# Fitting a Small Protein to a Strand, a Helix and an Acidic Loop

The target was a universal stress protein from the bacterium *Klenkia*, and the binder a 91-residue miniprotein. Nothing described here was made or tested in a laboratory: the structures and the effects on binding alike were computed.

Target: MELGQVDGSWPGADAWLVCGVSGSPNSRAALRWALREAAERDAKVMAVRVWAGGAAAARAECERDLVATVRAAVQDTGVRGRTWVRLLDGDPDGVLAALAEEADLLVLGSHEVSHGG

Starting binder: MERERRLVIVAGNRPVRALVRGIPLEFSSDGESVRLPLGDGTVAVVRRRDGRLEIEATAKVSSREERLAFYRRVVRFALELAEEIDREARQ

Structure prediction before any mutation:
């Protein structure tokens, strides 16, 4: 797995797409789209999930799932070497808004996600 | 200073119909767009393209605080639209 970091800057020098990743099929489609778009733009992708709280073990599992999801998208698209993965704590609106301040584009999947009940 | 924020919602190729904040949004074909005021001088244009909704929002802002509020407003709208699209798809 190739997970890079922007040396010395958070998206200031490079073009960035920020993609919200919830693990849903629509979110996975959004990530694949973001990767292909980043390749066309010669940009980088930050795949982000927001963690609203819970047990440490649940957070660790969420992080592993996020990484696996991103790895699958990289494999599916063949777009390598331009993807960073972040699990961030906070509320989705605030976290995504702060990231959108610096990103060139924010990408979301439609969220047919939580049926739990 | 005028600020622009772009977002993309990946929604698939089906027609999109949504009601967000009492505003009906309908996208049956590519190229269709709707222009919406989001409040506080923020204007968004939502355009359908190839299974996506592209949101371009602009506002005149004069401080960092106003800029962050603008981004929160646009992100909140985008999340609401994404949620409503999911709700309509379940119907």
């Amino acid at each position: 797995m190739e997970l890079g970091q922007v040396d010395g800057s958070w998206p200031g020098a490079d073009a960035w797409l920020v993609c919200g990743v919830s693990g849903s099929p629509n979110s996975r489609a959004a990530l694949r789209w973001a990767l292909r778009e980043a390749a066309e733009r010669d940009a980088k992708v930050m795949a982000v999930r927001v963690w609203a709280g819970g047990a440490a073990a649940a957070r660790a599992e969420c992080e592993r799932d996020l990484v696996a999801t991103v790895r699958a998208a990289v494999q599916d698209t063949g777009v390598r070497g331009r993807t960073w993965v972040r699990l961030l704590d906070g509320d989705p609106d605030g976290v995504l808004a702060a990231l959108a301040e610096e990103a060139d584009l924010l990408v979301l999947g439609s969220h047919e996600v939580s049926h739990g009940g | 200073m005028e600020r622009e924020r772009r977002l993309v919602i990946v929604a698939g190729n089906r027609p999109v119909r949504a009601l967000v904040r009492g505003i009906p949004l309908e996208f049956s074909s590519d190229g269709e767009s709707v222009r919406l005021p989001l409040g506080d001088g923020t204007v968004a244009v939502v355009r359908r393209r190839d299974g996506r909704l592209e949101i371009e929002a602009t506002a005149k802002v004069s401080s960092r605080e106003e800029r962050l509020a603008f981004y929160r407003r646009v992100v909140r709208f985008a999340l609401e639209l994404a949620e409503e699209i999911d709700r309509e798809a379940r119907q």

The site posed a mixed chemical problem. Its middle was greasy: the target's strand residues Leu105 to Leu108 lay beside Trp33, Ala29 and Ala30 on one side and Leu96, Ala97 and Ala100 on the other. Acids ringed this surface, with Asp91, Asp93, Glu101 and Glu112 all within reach. A binder had to cover the greasy part without leaving the charges unanswered.

The starting binder used two elements. Its first strand paired backbone to backbone with the target's strand, while Val8 and Val10 pressed on Trp33. Its long first helix set Tyr71, Val75 and Leu79 against the target's helical surface, with Arg67, Arg76 and Arg90 facing Glu101, Asp93 and Glu112. In each round, substitutions were made in the current best design, the template, and were kept only if the prediction improved.

## Round 1: A78I, D86N and R90I

If A78I, D86N and R90I were introduced together, the predicted verdict for binding was impairment, so the template stayed as it was. All three positions lay on the binder's first helix. Ile78 gained packing on the target's Leu108, which Ala78 had only grazed. Asp86 had hydrogen-bonded to Ser110 and to the backbone of His111 and Glu112; Asn86 kept bonds only to His111. Arg90 had formed a salt bridge with Glu112, and Ile90 made no lasting contact. A likely reason is that an uncharged isoleucine could not answer the target's acid, though the three changes were not separated.

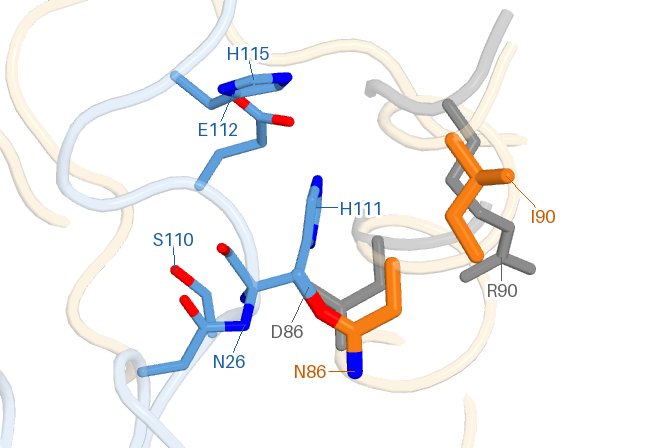
Close-up of D86N and R90I, with the old side chains in gray, the new ones in orange, and target residues including Ser110, His111 and Glu112 in blue. Dashes in these pictures mark polar contacts in a single prediction; only those that persist from model to model count as bonds in the text.

## Round 2: V10F, R64E and R67L

V10F, R64E and R67L, when compared with the template, produced equivalent binding in the prediction, and the template was retained. Position 10 sat on the binder's first strand, where Phe10 kept Val10's packing on Ala29, Ala30 and Trp33 and added Asn26 and Val107. On the helix, Arg64 had only grazed Glu101, and Glu64 made no lasting contact. Arg67 had held a salt bridge with the same Glu101, which Leu67 lost. The larger aromatic surface may have offset the missing charge pair, but the combined result cannot prove it.

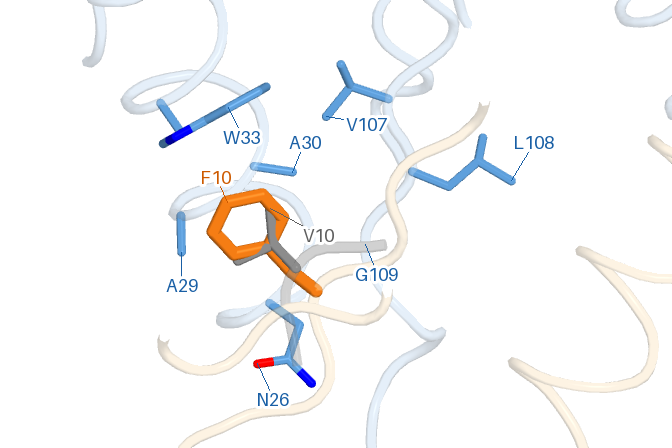
Close-up of V10F, with target residues including Ala29, Ala30, Trp33 and Val107.

## Round 3: V75Y and A78L

V75Y with A78L was unfavorable for binding by a wide margin, according to the prediction, and neither substitution was carried forward. Both positions faced the target from the binder's helix. Val75 had packed on Asp93, Leu96 and Ala97, while Ala78 merely brushed Leu108. For the variant, the model did not settle on a reliable placement, so no new contacts can be described. Both new side chains were larger than the old ones, and crowding is a plausible cause.

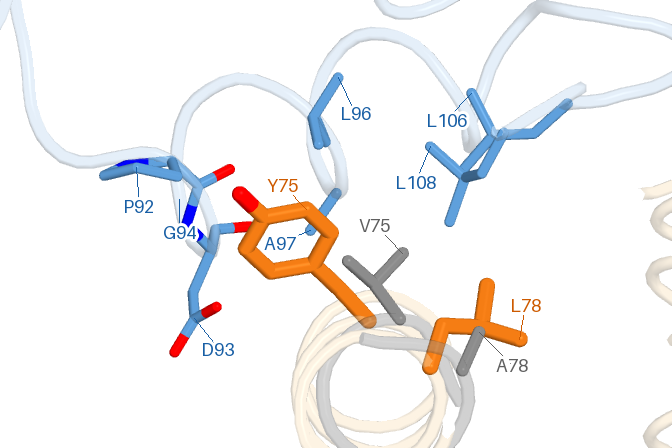
Close-up of V75Y and A78L laid onto the earlier design's pose, with target residues including Asp93, Leu96, Ala97 and Leu108.

## Round 4: I9F and V75I

The I9F and V75I variant was scored next; the predicted verdict was detrimental, and the template did not change. On the first strand, Phe9 packed on the target's Leu108, where Ile9 had made only slight contact. On the helix, Ile75 kept Val75's packing on Leu96 and Ala97 and reached Leu106, but gave up Asp93. More greasy contact therefore did not bring a better prediction. The extra bulk at position 75 may have fitted poorly, although I9F could also have contributed.

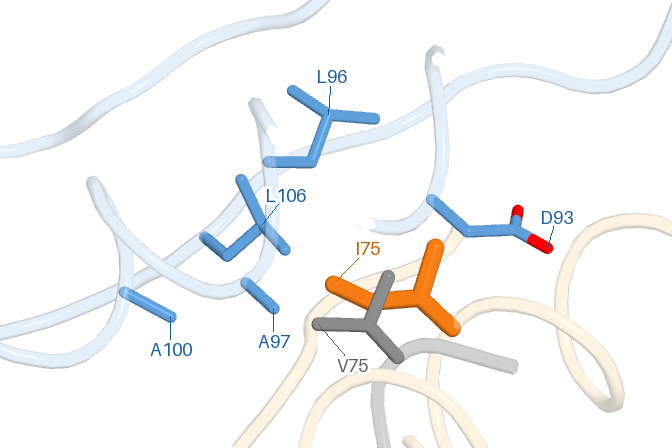
Close-up of V75I, with target residues including Asp93, Leu96, Ala97 and Leu106.

## Round 5: I9L, V75F and L79M

The model said that I9L, V75F and L79M together weakened the interface with the target severely, and all three were dropped. In the template, Ile9 on the strand lightly touched Leu108, Val75 on the helix packed on Asp93, Leu96 and Ala97, and Leu79, further along that helix, packed on Asp93 and Leu96. The variant had no trustworthy pose, so the fate of these contacts is unknown. Phenylalanine is much larger than valine, which might have disturbed the fit, but the trial could not single it out.

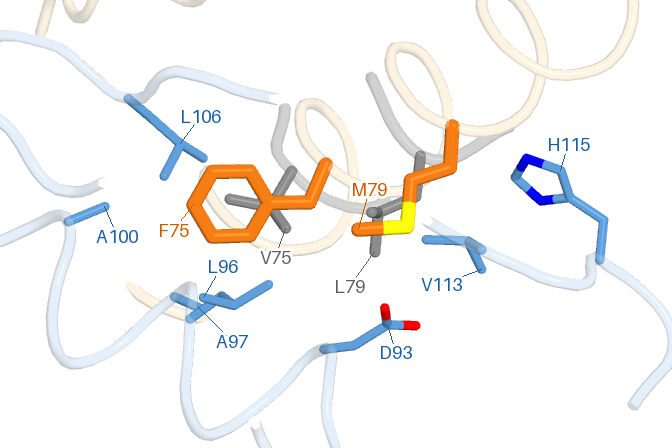
Close-up of V75F and L79M, with target residues including Asp93, Leu96, Ala97 and Leu106.

## Round 6: R72K and R76I

Bearing the R72K and R76I substitutions, the binder was predicted to bind the target less strongly, and the template held. Both residues lay on the helix beside the target's acidic loop. Arg72 had only skimmed Asp91, Asp93, Gly94 and Ala97; Lys72 formed a salt bridge with Asp91 and packed on Asp93. Arg76 had both packed on Asp93 and paired with its charge, whereas Ile76 kept only the packing. The loss of a positive charge facing Asp93 is the likelier explanation, since Lys72 appeared to gain contact.

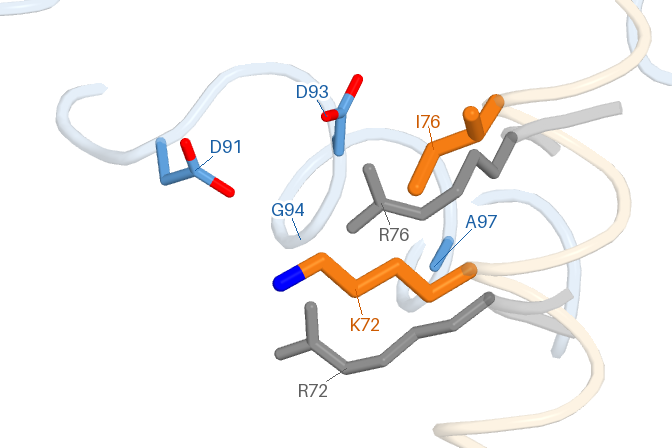
Close-up of R72K and R76I, with the target's Asp91, Asp93, Gly94 and Ala97.

## Round 7: V8L, A78R and L79Q

If V8L, A78R and L79Q were introduced, the predicted verdict for binding was severe impairment, and the template was kept. Val8, on the first strand, had packed on Trp33 and Leu105 while its backbone paired with Leu106 and Leu108. On the helix, Ala78 had barely met Leu108, and Leu79 had packed on Asp93 and Leu96. No dependable arrangement emerged for the variant. Placing polar Arg78 and Gln79 near the target's leucines probably suited that surface badly, though V8L may have done harm too.

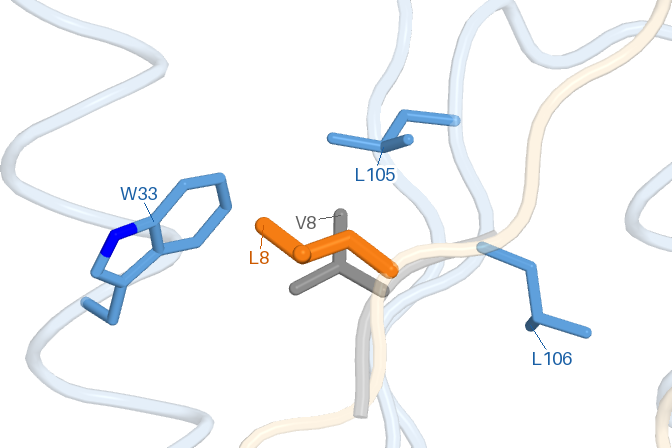
Close-up of V8L, with the target's Trp33, Leu105 and Leu106.

## Round 8: R67N and V75F

R67N and V75F, when compared with the template, produced looser binding in the prediction and were not adopted. Both changes fell on the helix. Asn67 only grazed Glu101, losing Arg67's salt bridge. Phe75 kept packing on Asp93 and Leu96 and added Leu106 and Leu108, but no longer packed on Ala97. An overlarge side chain at position 75 again offers a reasonable explanation, with the lost charge pair as a possible second cause.

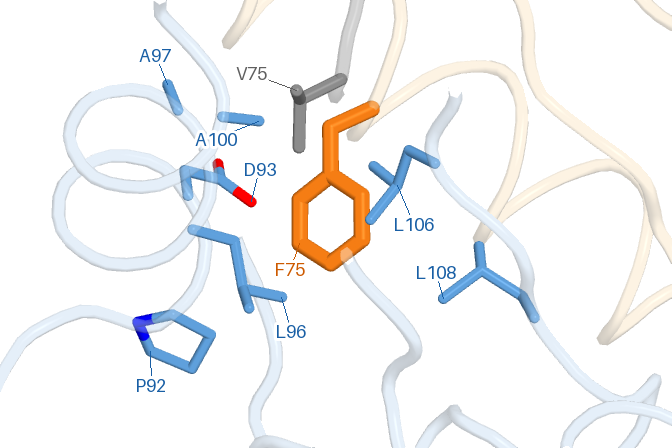
Close-up of V75F, with target residues including Asp93, Leu96, Ala97, Leu106 and Leu108.

## Round 9: R5M, A78K and I85V

R5M, A78K and I85V were, by prediction, strongly unfavorable for binding, and the template stayed in place. Arg5, on the first strand, had hydrogen-bonded through its side chain to the backbone of Ala100, Ala103 and Asp104, and had packed on Ala100. On the helix, Ala78 lay lightly against Leu108 and Ile85 packed on Ser110. The variant's pose was too uncertain to read. Methionine cannot supply arginine's hydrogen bonds, which may have mattered, but the blame cannot be divided among the three.

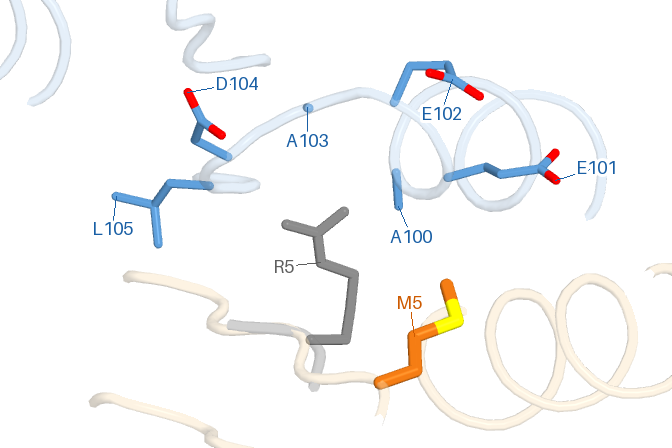
Close-up of R5M laid onto the earlier design's pose, with target residues including Ala100, Ala103 and Asp104.

## Round 10: R3E and E4L

The R3E and E4L variant was scored; the predicted verdict was beneficial, and both substitutions entered the template. They sat near the start of the first strand, where neither the old nor the new side chains made lasting contact with the target. Elsewhere, the binder's Arg67 gained packing on Glu101, while Arg5 lost its packing on Ala100. These small exchanges do not explain the gain, and the pair was never split.

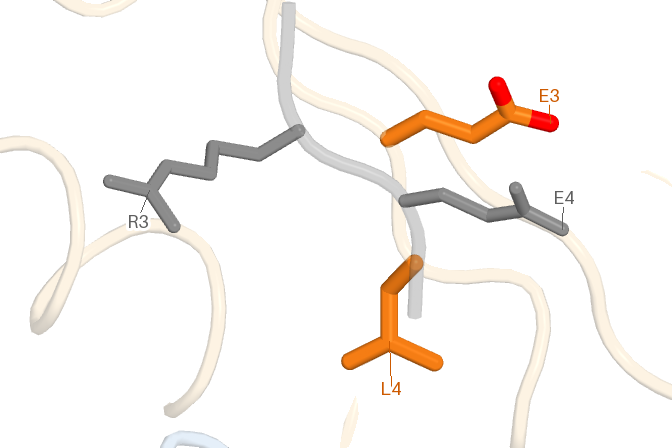
Close-up of R3E and E4L, with no target residue near enough to be drawn.

## Round 11: A11S, Y71W and E83Y

The model said that A11S, Y71W and E83Y strengthened the interface with the target, so all three joined the template. Ser11, in the loop after the first strand, brushed Ser110 and Glu112; Ala11 had touched only Ser110. On the helix, Trp71 kept Tyr71's packing on Ala97, Ala100 and Glu101, added Leu106, and hydrogen-bonded to the backbone of Ala97. Tyr83 lost Glu83's faint touch on Ser110. Nearby, Val75 exchanged Leu96 for Leu106, Arg67 stopped packing on Glu101, and Arg6 lost its backbone pairing with Leu106. Tryptophan's broad aromatic surface probably helped, though its share was not isolated.

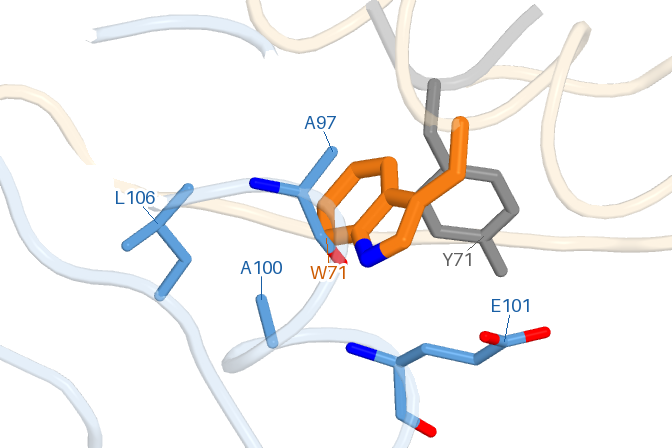
Close-up of Y71W, with the target's Ala97, Ala100, Glu101 and Leu106.

## Round 12: V8R and G12I

Bearing the V8R and G12I substitutions, the binder was predicted to bind the target far less strongly, and the template from round 11 was kept. Arg8, on the first strand, preserved the backbone pairing with Leu106 and Leu108 and the packing on Trp33, but lost Leu105. It also came close to the target's Arg41. Position 12, in the following loop, made no lasting contact before or after. On the helix, Trp71 lost its hydrogen bond to Ala97. Repulsion between two positive charges is a probable cause.

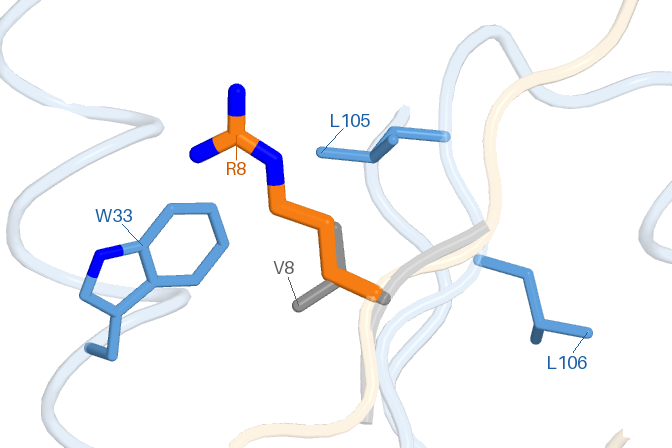
Close-up of V8R, with the target's Trp33, Leu105 and Leu106.

## Round 13: W71I and V75H

If W71I and V75H were introduced, the predicted verdict for binding was severe impairment, and neither was kept. Ile71 packed only on Glu101, giving up Trp71's contacts with Ala97, Ala100 and Leu106 and its hydrogen bond. His75, one helical turn on, kept Ala97 and Leu106 and gained Ala100, but lost Asp93. Arg5 gained hydrogen bonds to the backbone of Ala100 and Ala103, while Arg67 lost its salt bridge with Glu101. Isoleucine's smaller surface probably could not replace tryptophan's coverage.

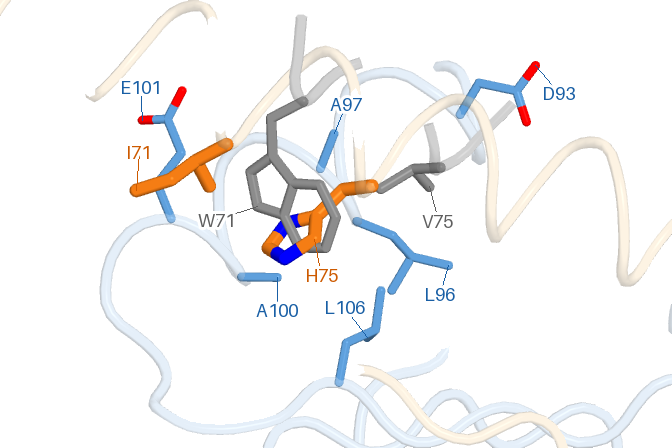
Close-up of V75H and W71I, with target residues including Asp93, Ala97, Ala100, Glu101 and Leu106.

## Round 14: S11I and W71F

S11I and W71F, when compared with the template, produced looser binding in the prediction, and the template was unchanged. In the loop, Ile11 exchanged slight contact with Ser110 and Glu112 for slight contact with Leu108. On the helix, Phe71 still packed on Ala97, Ala100 and Glu101, but lost Leu106 and the hydrogen bond to Ala97. The whole binder also shifted, and Val8 lost both Trp33 and its backbone pairing with Leu108. Phenylalanine is smaller than tryptophan and has no polar group in its side chain, which fits the losses at position 71.

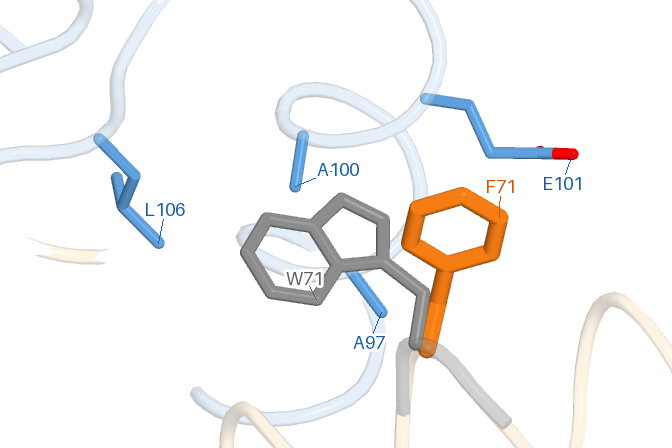
Close-up of W71F, made alongside S11I, with the target's Ala97, Ala100, Glu101 and Leu106.

## Round 15: R52Q, R72F and I85H

R52Q, R72F and I85H were strongly unfavorable for binding in the prediction, and the template remained. Arg52, on the binder's sixth strand, had packed on Trp33; Gln52 made no lasting contact. In this template Arg72, on the helix, bridged Asp91 and Asp93, but Phe72 could only pack on Asp93 and Gly94. Ile85, further along, had packed on Ser110, and His85 did not. The binder shifted as well, costing Trp71 its hydrogen bond. Losing a positive charge beside two acids probably hurt, alongside the other losses.

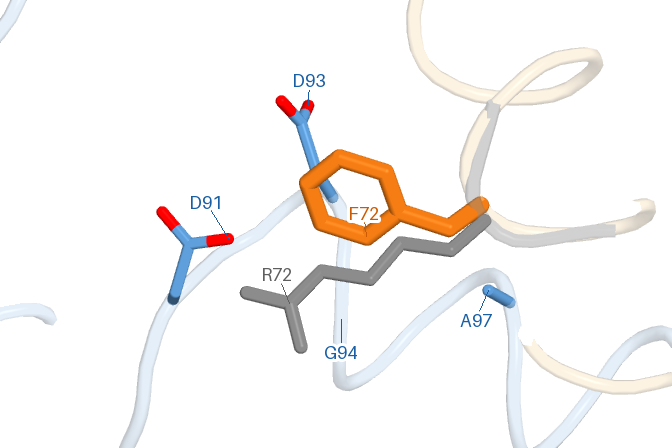
Close-up of R72F, with the target's Asp91, Asp93, Gly94 and Ala97.

## Round 16: M1P, W71F and D86E

The M1P, W71F and D86E variant was scored; the predicted verdict was detrimental, and the template stood. Position 1, at the binder's loose start, touched nothing lastingly in either form. Phe71 again lacked Trp71's packing on Leu106 and its hydrogen bond to Ala97. Near the helix's far end, Asp86 had packed on His111 and Glu112 and bonded to the backbone of Glu112; Glu86 packed only on His111. Since glutamate keeps the charge, its extra length may have spoiled the fit there.

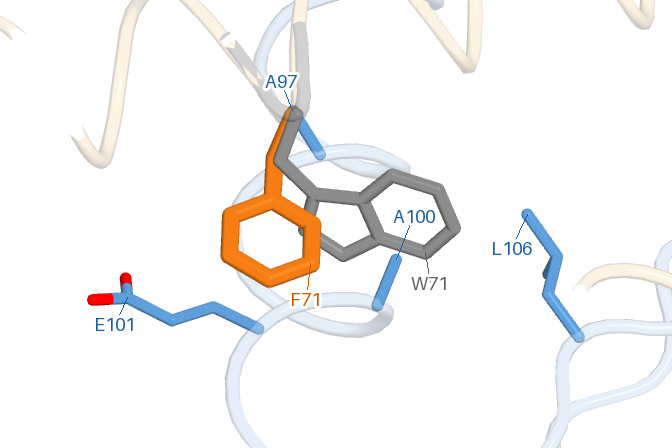
Close-up of W71F, made alongside M1P and D86E, with the target's Ala97, Ala100, Glu101 and Leu106.

## Round 17: G12I and W71F

The model said that G12I and W71F weakened the interface with the target, and neither was carried forward. Ile12, in the loop, just touched Asn26, where Gly12 had made no lasting contact. Phe71 showed the same two losses as before. The binder shifted, Arg6 gained hydrogen bonds to the backbone of Ala100, Ala103 and Asp104, and Val8 lost its packing on Trp33 and Leu105. The smaller, nonpolar ring at position 71 may again have been a poor substitute.

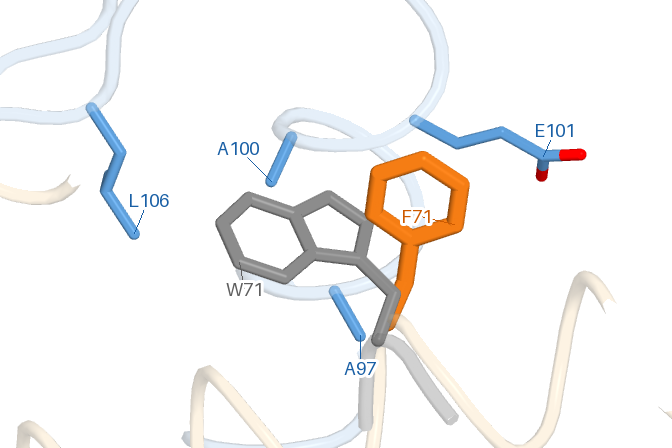
Close-up of W71F, made alongside G12I, with the target's Ala97, Ala100, Glu101 and Leu106.

## The design that stood at the end

The best design overall was the one from round 11. It carried R3E, E4L, A11S, Y71W and E83Y, and was predicted to bind far better than the starting binder.

Final binder: MEELRRLVIVSGNRPVRALVRGIPLEFSSDGESVRLPLGDGTVAVVRRRDGRLEIEATAKVSSREERLAFWRRVVRFALELAYEIDREARQ

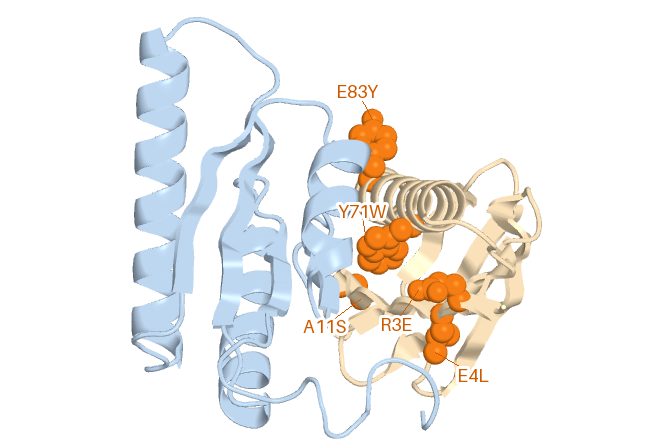
The whole final complex, with the target in pale blue, the binder in pale orange, and the side chains that differ from the start shown as orange spheres.

## What this target wants from a binder

The predictions favor a strand that pairs with the target's Leu106 and Leu108 and presents compact, greasy side chains. Val8 suits the surface of Trp33 and Leu105; variants with leucine or arginine there fared much worse, always with companions. Position 10 looks more tolerant, since phenylalanine came through a combined change without a predicted loss.

On the helix, position 71 favors a broad aromatic side chain that can also hydrogen-bond. Tryptophan covers Ala97, Ala100, Glu101 and Leu106, and every variant replacing it with phenylalanine or isoleucine was predicted to be worse. Position 75 favors valine: isoleucine, phenylalanine, tyrosine and histidine all appeared in losing combinations. Leucine at 79 and alanine at 78 also look safest, though neither was tested alone.

The acids call for matching charges. Arginines at 72 and 76 answer Asp91 and Asp93, and losing either charge accompanied a worse prediction. Arg67 pairs with Glu101, but its loss was once tolerated, so it seems less decisive. At the far end, Asp86 suits the backbone near Glu112 better than asparagine or glutamate did in their combinations.

What to avoid, then, is added bulk at position 75, positive charge at position 8, and greasy replacements for the arginines facing Asp93. The benefit of R3E and E4L is a reminder that some predicted gains have no visible cause at the interface.